The surface covered by the binder is made of helix, strand and adjoining loops, with aromatic and aliphatic side chains lying beside a group of acidic ones. It belongs to a polymerase nucleotidyl transferase domain-containing protein from Oceanospirillaceae, and the binder was a 113-residue nanobody.

Target sequence: MTEDRLMLTLIEHNRSRIIDACQQFQVQRLSLFGSAATDQFNEQASDIDLLVEFNAQLKPTEYSACYFGLLSHLEVLLDRDIDLLTRSSLKNPYLKASIESTQQVLFDAA

Starting nanobody: QVQLQESGGGLVQAGGSLRLSCAASGNISRSPILGWYRQAPGKEREFVAAISKHGVTKYADSVKGRFTISRDNAKNTVYLQMNSLKPEDTAVYYCASWRGEYWGQGTQVTVSS

Computed backbone of the complex, before any changes:
């Protein structure tokens, strides 16, 4: 699908700026998942689906500031809607397994 | 098209409570964050609270502990529970998408002393 390749190209073109945003907003790990992370894109309009983990030591107010700051920054950077999923919100084991099998790690603060 | 309609505003005495609702029509999956803003007479519009479709919340310091934002994705509705209201909470309250593409018409909240 041509749109899948445009999405991956957009991510790679902006890789260094995405990494900078992750550092700015205390991201521990950021992954791309869903159809944008695979060649199984089935819909014409697509959000970019990202899974984020933040520094575990963040206070609740810092966590919210980092979450919304990262989301706002990436939406401007990539000029697309971002579906920013947190690891703590992964309650459905079927969804969790699907994400883990399709994800591509974009940033890891290892 | 996405449209946002607020309801639940009104007149309440200080210390009282109100619950605002924001019903979204259309496909809101492309607007993953909805929020509340308010504008008092003669003041700039200010942020009140926001919630992502995954339940992450953010509050202005002036309302933290008194206001609670919640979201029912199945009903495409966002709520603002406002407790311990003060006269300085008097404003027109707007529901909006995070990117600012869509705004409701506003609902008046008036808190009398």
């Amino acid at each position: 699908m041509t749109e899948d390749r445009l999405m991956l190209t957009l991510i790679e073109h902006n890789r260094s700026r995405i990494i900078d945003a992750c550092q700015q907003f205390q991201v521990q790990r950021l992954s791309l998942f869903g159809s944008a992370a695979t060649d199984q894109f089935n819909e014409q309009a697509s959000d970019i689906d990202l899974l984020v983990e933040f520094n575990a030591q963040l206070k609740p107010t810092e966590y919210s500031a980092c979450y919304f700051g990262l989301l706002s920054h990436l939406e401007v950077l990539l000029d697309r809607d971002i579906d920013l999923l947190t690891r703590s919100s992964l309650k459905n084991p079927y969804l969790k397994a699907s994400i883990e099998s399709t994800q591509q790690v974009l940033f890891d603060a290892a | 098209q996405v449209q946002l309609q607020e309801s639940g505003g009104g007149l309440v005495q200080a210390g009282g409570s109100l619950r605002l609702s924001c019903a979204a029509s259309g496909n809101i999956s492309r607007s993953p964050i909805l929020g509340w803003y308010r504008q008092a007479p003669g003041k700039e519009r200010e942020f009140v609270a926001a919630i992502s479709k995954h339940g992450v919340t953010k509050y202005a310091d002036s309302v933290k502990g008194r206001f609670t934002i919640s979201r029912d994705n199945a009903k495409n509705t966002v709520y603002l529970q406002m407790n311990s209201l003060k006269p300085e909470d008097t404003a027109v309250y707007y529901c909006a998408s995070w990117r600012g593409e869509y705004w409701g018409q506003g609902t008046q909240v008036t808190v009398s002393s």

Residues are numbered sequentially along each chain, not by an antibody scheme. All structures and changes in binding were predictions, not measurements.

## Round 1: I51F+R99W

In the nanobody, Ile51 of CDR2 had no stable target contact, while Arg99 of CDR3 lay against the target's Glu75 and formed a salt bridge with Asp81. Relative to the starting design, I51F+R99W was predicted to be detrimental to binding. The variant could not be placed reliably. Losing a positive charge beside acidic residues was a plausible cause, although Phe51 may have contributed.

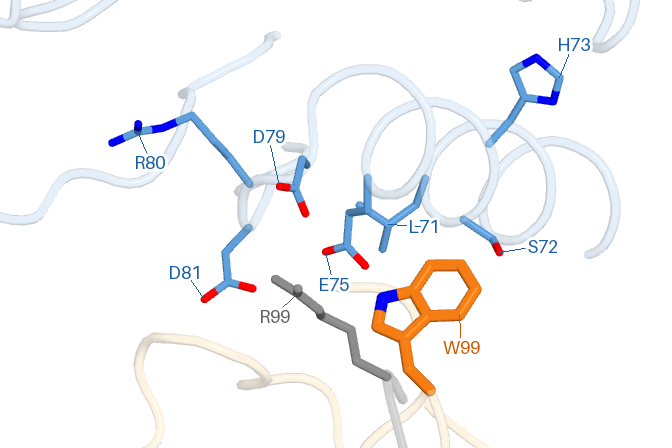
R99W laid onto the earlier pose near the target's Glu75 and Asp81, with the old side chain gray, the new one orange and target residues blue. Dashes in these pictures mark polar contacts in a single prediction; the text counts only contacts that most of the models share.

## Round 2: S52A+K58Q

In CDR2, Ser52 touched and hydrogen-bonded to the target's Tyr67, and Lys58 rested on the target's Phe68. Predicted binding after S52A+K58Q was worse than that of the starting design, and the pose was uncertain. Alanine lacks the hydroxyl for that hydrogen bond, but its effect could not be separated from that of Gln58.

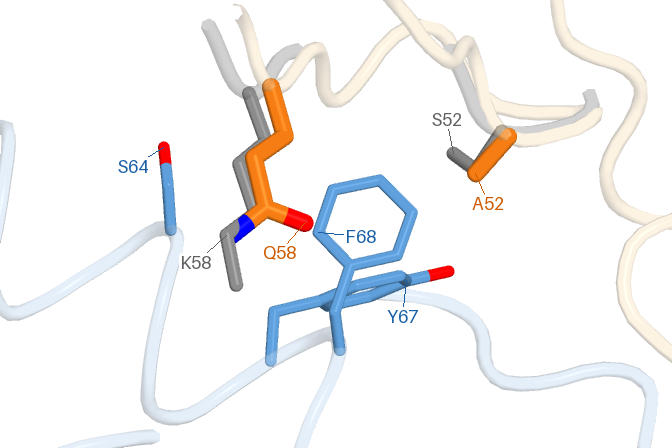
S52A+K58Q with the target's Ser64, Tyr67 and Phe68.

## Round 3: A50I+W98M

Ala50 of CDR2 grazed the target's Phe68, against which Trp98 of CDR3 packed. A50I+W98M lowered the predicted affinity, and no dependable complex emerged. Isoleucine may have crowded the target's ring, or methionine may have been a poor substitute for the broad face of tryptophan.

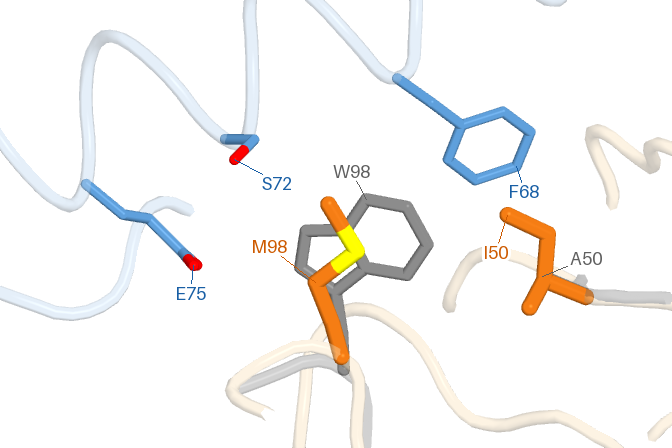
A50I+W98M with the target's Phe68, Ser72 and Glu75.

## Round 4: I51T+V56K

The nanobody's Ile51 made no lasting contact, whereas Val56 of CDR2 sat against the target's Tyr63, Tyr67 and Phe68. The I51T+V56K variant looked, in the prediction, like a worse binder than the starting design. Its position on the target was unresolved. A charged lysine would probably suit this aromatic patch poorly, though Thr51 could also have disturbed the loop.

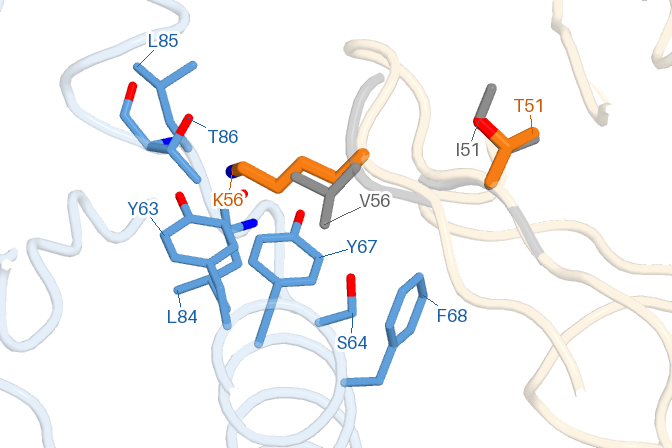
I51T+V56K laid onto the earlier pose, near the target's Tyr63, Tyr67 and Phe68.

## Round 5: I33M+W98F

Ile33 of CDR1 contacted the target's Phe68 and Leu71, sharing Phe68 with the nanobody's Trp98. The I33M+W98F complex was predicted to be less tight than the starting one, and its geometry was unreliable. Both replacements were hydrophobic, suggesting that shape mattered as well as polarity at one or both positions.

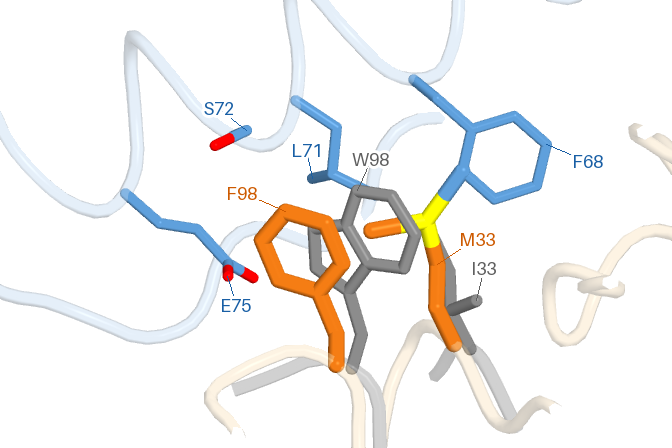
I33M+W98F with the target's Phe68 and Leu71.

## Round 6: I33V+R99Y

This pair replaced the nanobody's Ile33, on the target's Phe68 and Leu71, and Arg99, beside the target's Glu75 and Asp81. I33V+R99Y was expected to weaken binding relative to the starting design. No trustworthy pose was obtained. Tyrosine cannot form arginine's salt bridge, but the contribution of Val33 remained unknown.

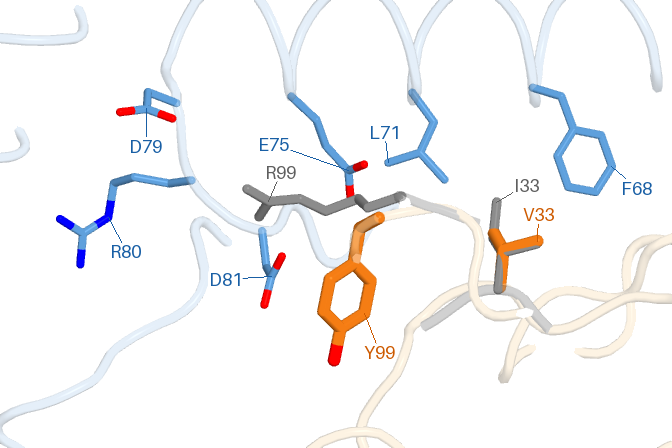
I33V+R99Y laid onto the earlier pose, near the target's Phe68, Leu71, Glu75 and Asp81.

## Round 7: R99I

Here the nanobody's Arg99, which touched the target's Glu75 and paired with Asp81, was changed alone. Modelled binding after R99I was worse than that of the starting design, with no well-defined pose. This isolated position 99 and suggested that its acidic surroundings favored a long, positively charged side chain over a hydrophobic one.

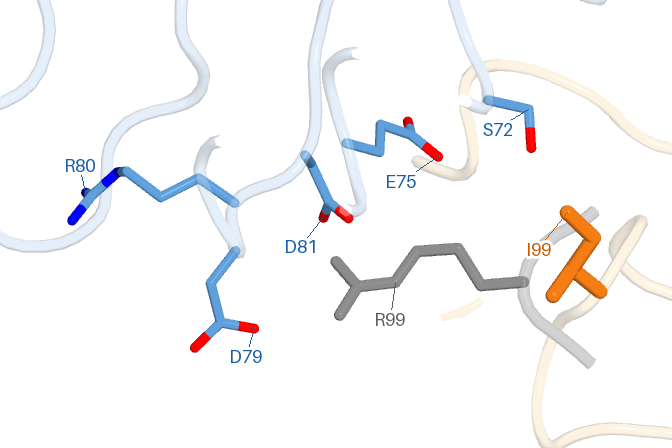
R99I laid onto the earlier pose, near the target's Glu75, Asp79 and Asp81.

## Round 8: S31L+P32K

In CDR1, Ser31 only brushed the target's Asp81, and Pro32 lightly touched Glu75 and Ile82. S31L+P32K raised the predicted affinity, and this variant became the best design so far. Leu31 made no persistent contact, but Lys32 formed a salt bridge with the target's Asp47 and lay against Asp83. The nanobody's Arg99 also exchanged its packing on the target's Glu75 for a salt bridge. Better charge pairing may explain the gain, although neither edit was tested alone.

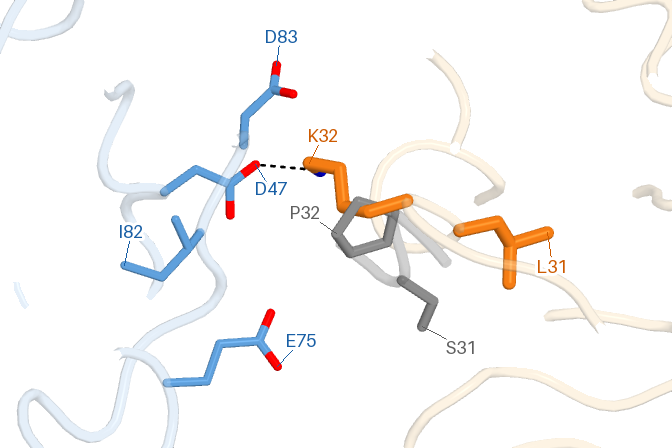
S31L+P32K with the target's Asp47, Glu75, Ile82 and Asp83.

## Round 9: S52V+T57S

The nanobody's Ser52 hydrogen-bonded to the target's Tyr67, and Thr57 of CDR2 made a backbone hydrogen bond to the target's Ser64. The S52V+T57S variant was computed to be a far worse binder than the best design so far, and could not be positioned with confidence. Serine retains the backbone groups at 57, so suspicion fell on Val52, which, like the earlier alanine, had no hydroxyl.

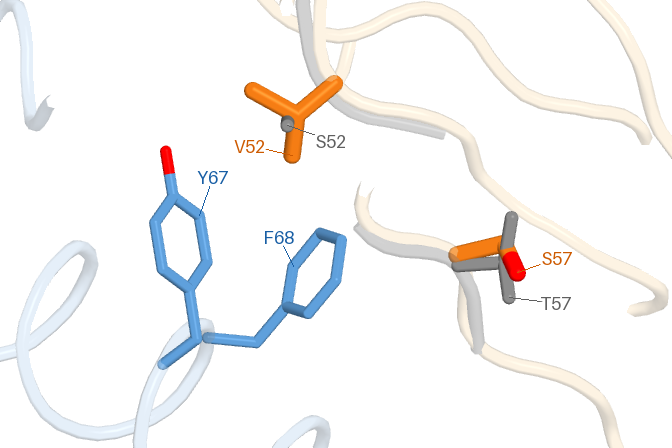
S52V+T57S with the target's Tyr67 and Phe68.

## Round 10: I33K+V56N

The nanobody's Ile33 covered the target's Phe68 and Leu71, and Val56 met the target's Tyr63, Tyr67 and Phe68. The I33K+V56N complex was predicted to be much less tight than that of the best design so far. No reliable arrangement was found. Placing a charge and an amide against a largely nonpolar surface probably carried a cost, which could not be apportioned between the edits.

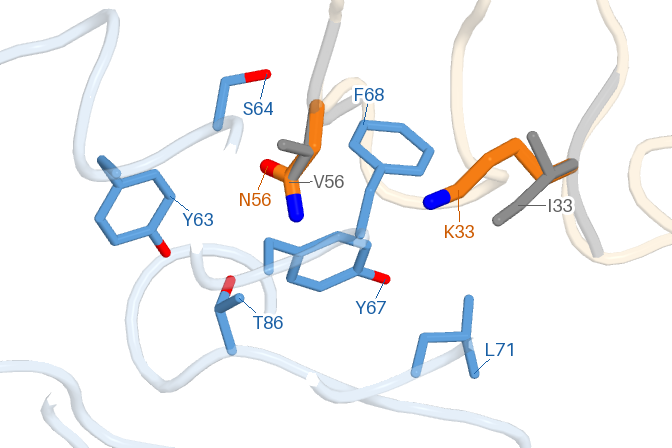
I33K+V56N laid onto the earlier pose, near the target's Tyr63, Tyr67, Phe68 and Leu71.

## Round 11: I33A

This edit shortened the nanobody's Ile33, which packed against the target's Phe68 and Leu71. I33A was predicted to benefit binding relative to the best design so far, and was carried forward. Ala33 scarcely reached Phe68, but the nanobody's Ala50 and Ser52 now settled against that ring, and Arg99 regained its packing on the target's Glu75. Removing bulk apparently let neighboring residues seat more closely. The methionine, valine and lysine tried earlier were all larger than alanine, though each had come with another edit.

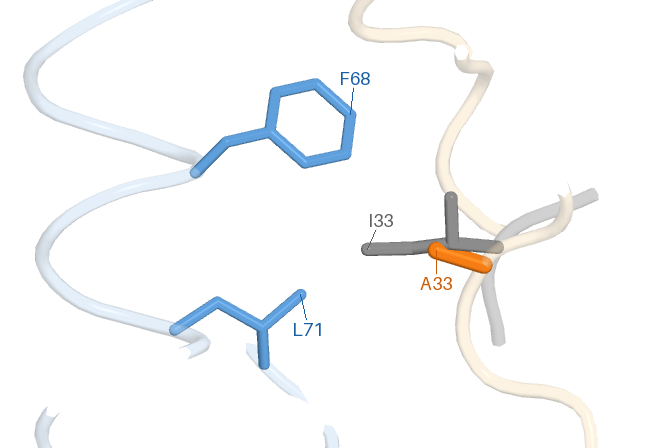
I33A with the target's Phe68 and Leu71.

## Round 12: V56I

The nanobody's Val56, lying against the target's Tyr63, Tyr67 and Phe68, was lengthened by one carbon. Predicted binding after V56I was worse than that of the best design so far. Ile56 kept the contacts with Tyr67 and Phe68 but touched the target's Ser64 instead of Tyr63. The site may have fitted valine closely, although so modest a rearrangement did not clearly explain the loss.

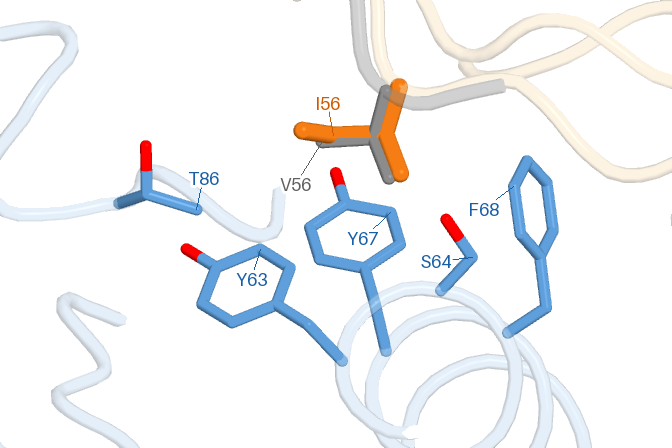
V56I with the target's Tyr63, Ser64, Tyr67 and Phe68.

## Round 13: V56P+K58T

The nanobody's Val56 touched the target's Tyr63, Tyr67 and Phe68, with Lys58 also on Phe68. V56P+K58T reduced the computed affinity below that of the best design so far. Pro56 retained Tyr67 and Phe68 but not Tyr63, and Thr58 still reached Phe68, while the nanobody's Ser52 lost its contact with that ring. Proline may have altered the CDR2 backbone, though threonine could share responsibility.

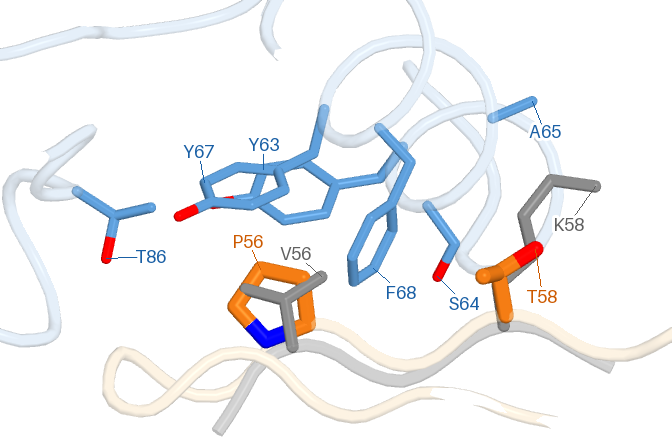
V56P+K58T with the target's Tyr63, Tyr67 and Phe68.

## Round 14: S29N+K32S

In CDR1, Ser29 had no consistent target contact, while Lys32 paired with the target's Asp47 and rested on Ile82 and Asp83. The S29N+K32S variant looked, by prediction, like a far better binder than the best design so far, and replaced it.

Asn29 also stayed clear of the target. Ser32 packed against the target's Leu71, hydrogen-bonded to Glu75 and Asp81, and made a backbone hydrogen bond to Asp81. The nanobody's Arg99 gained packing on the target's Arg80 and Asp81, while its Arg30 lost a salt bridge to Asp81. A small polar residue seemed to fit between helix and loop, making hydrogen bonds that neither proline nor lysine had made, although an indirect effect of Asn29 could not be excluded.

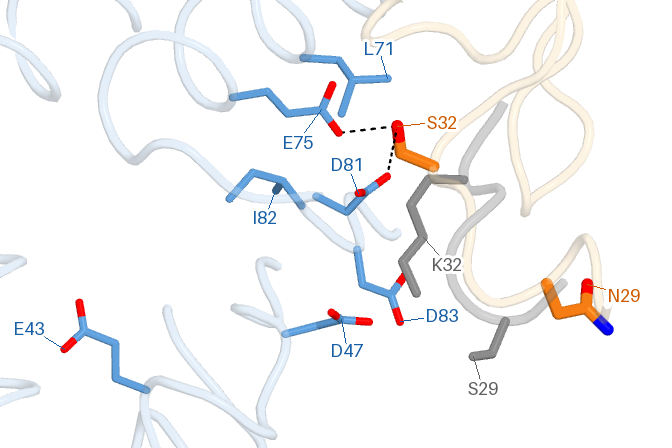
S29N+K32S with the target's Asp47, Leu71, Glu75 and Asp81.

## Round 15: W98D

By this stage the nanobody's Trp98 packed against the target's Phe68 and Leu71 and hydrogen-bonded to Ser72. The W98D complex was modelled as far less tight than that of the best design so far. Asp98 lost those contacts and brought a negative charge close to the target's Glu75 and Asp81. The nanobody's Ser32 also exchanged its backbone hydrogen bond to the target's Asp81 for a bond to the backbone of Ile82. Lost packing and charge repulsion probably acted together.

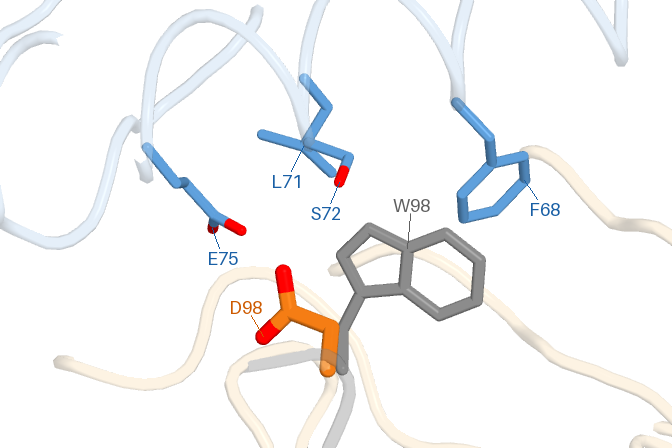
W98D with the target's Phe68, Leu71, Ser72 and Glu75.

## Round 16: R30Q

Arg30 of CDR1 now made only glancing contact with the target's Asp81. R30Q was predicted to be about neutral for binding relative to the best design so far, and was not retained. Gln30 barely reached the target's Asp47 and Asp81, consistent with a peripheral position where charge mattered little.

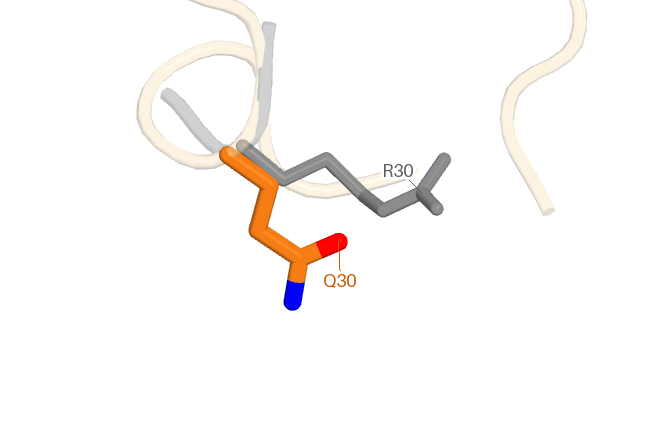
R30Q, with no target residue close enough to be drawn.

## Round 17: H54V+R99N

His54 of CDR2 hydrogen-bonded to the target's Asp83 and lay on Leu85. The nanobody's Arg99 packed against the target's Glu75, Arg80 and Asp81, with salt bridges to Asp79 and Asp81. Computed binding after H54V+R99N was worse than that of the best design so far.

Val54 contacted the target's Tyr67, Leu85 and Ser89, while Asn99 offered only a hydrogen bond to Asp81. The nanobody's Val56 gained contact with the target's Ser64, but Ser32 lost its backbone bond to Asp81. The added packing apparently did not repay the lost polar interactions.

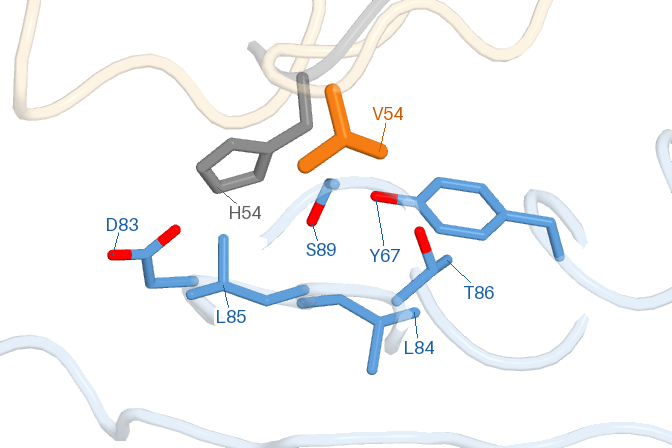
H54V with the target's Tyr67, Asp83, Leu85 and Ser89.

## What the predictions favor

The best design overall came from round 14 and differed from the start by S29N+S31L+P32S+I33A. It had a confidently modelled interface and far better predicted binding than the starting nanobody.

Final nanobody: QVQLQESGGGLVQAGGSLRLSCAASGNINRLSALGWYRQAPGKEREFVAAISKHGVTKYADSVKGRFTISRDNAKNTVYLQMNSLKPEDTAVYYCASWRGEYWGQGTQVTVSS

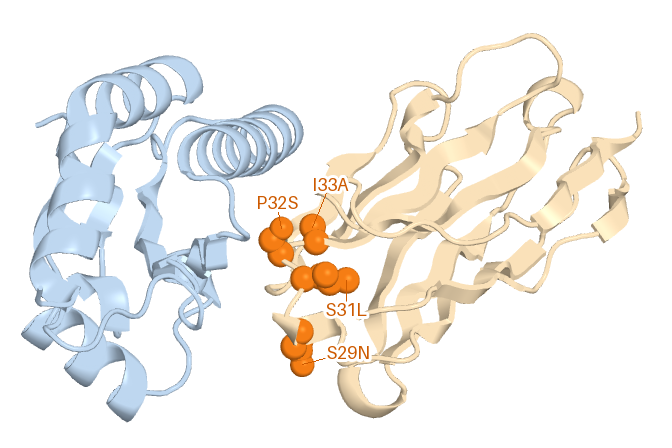
The final complex, with the target pale blue, the binder pale orange and the side chains that differ from the start as orange spheres.

On the target's helix, the predictions favored a close fit around Tyr67, Phe68 and Leu71. The nanobody provided it with tryptophan at 98, valine at 56 and a serine hydroxyl at 52, supported by Ala50, Lys58 and the backbone of Thr57. Position 33 did best with alanine, which appeared to leave room for its neighbors.

At the target's acidic edge, the predictions favored arginine at binder position 99, reaching Asp79 and Asp81, and a small hydrogen-bonding serine at 32, meeting Glu75 and Asp81. The nanobody's Lys53 and His54 engaged the target's Asp83, while positions 29 to 31 contributed little direct contact. Its Glu101 remained near the like charge of the target's Asp81, an untested possible liability.

Single edits argued against extra bulk at binder positions 33 and 56, an acid at 98, and a hydrophobic replacement for Arg99. Paired edits suggested, less firmly, avoiding polar side chains at 56 and keeping the hydroxyl at 52.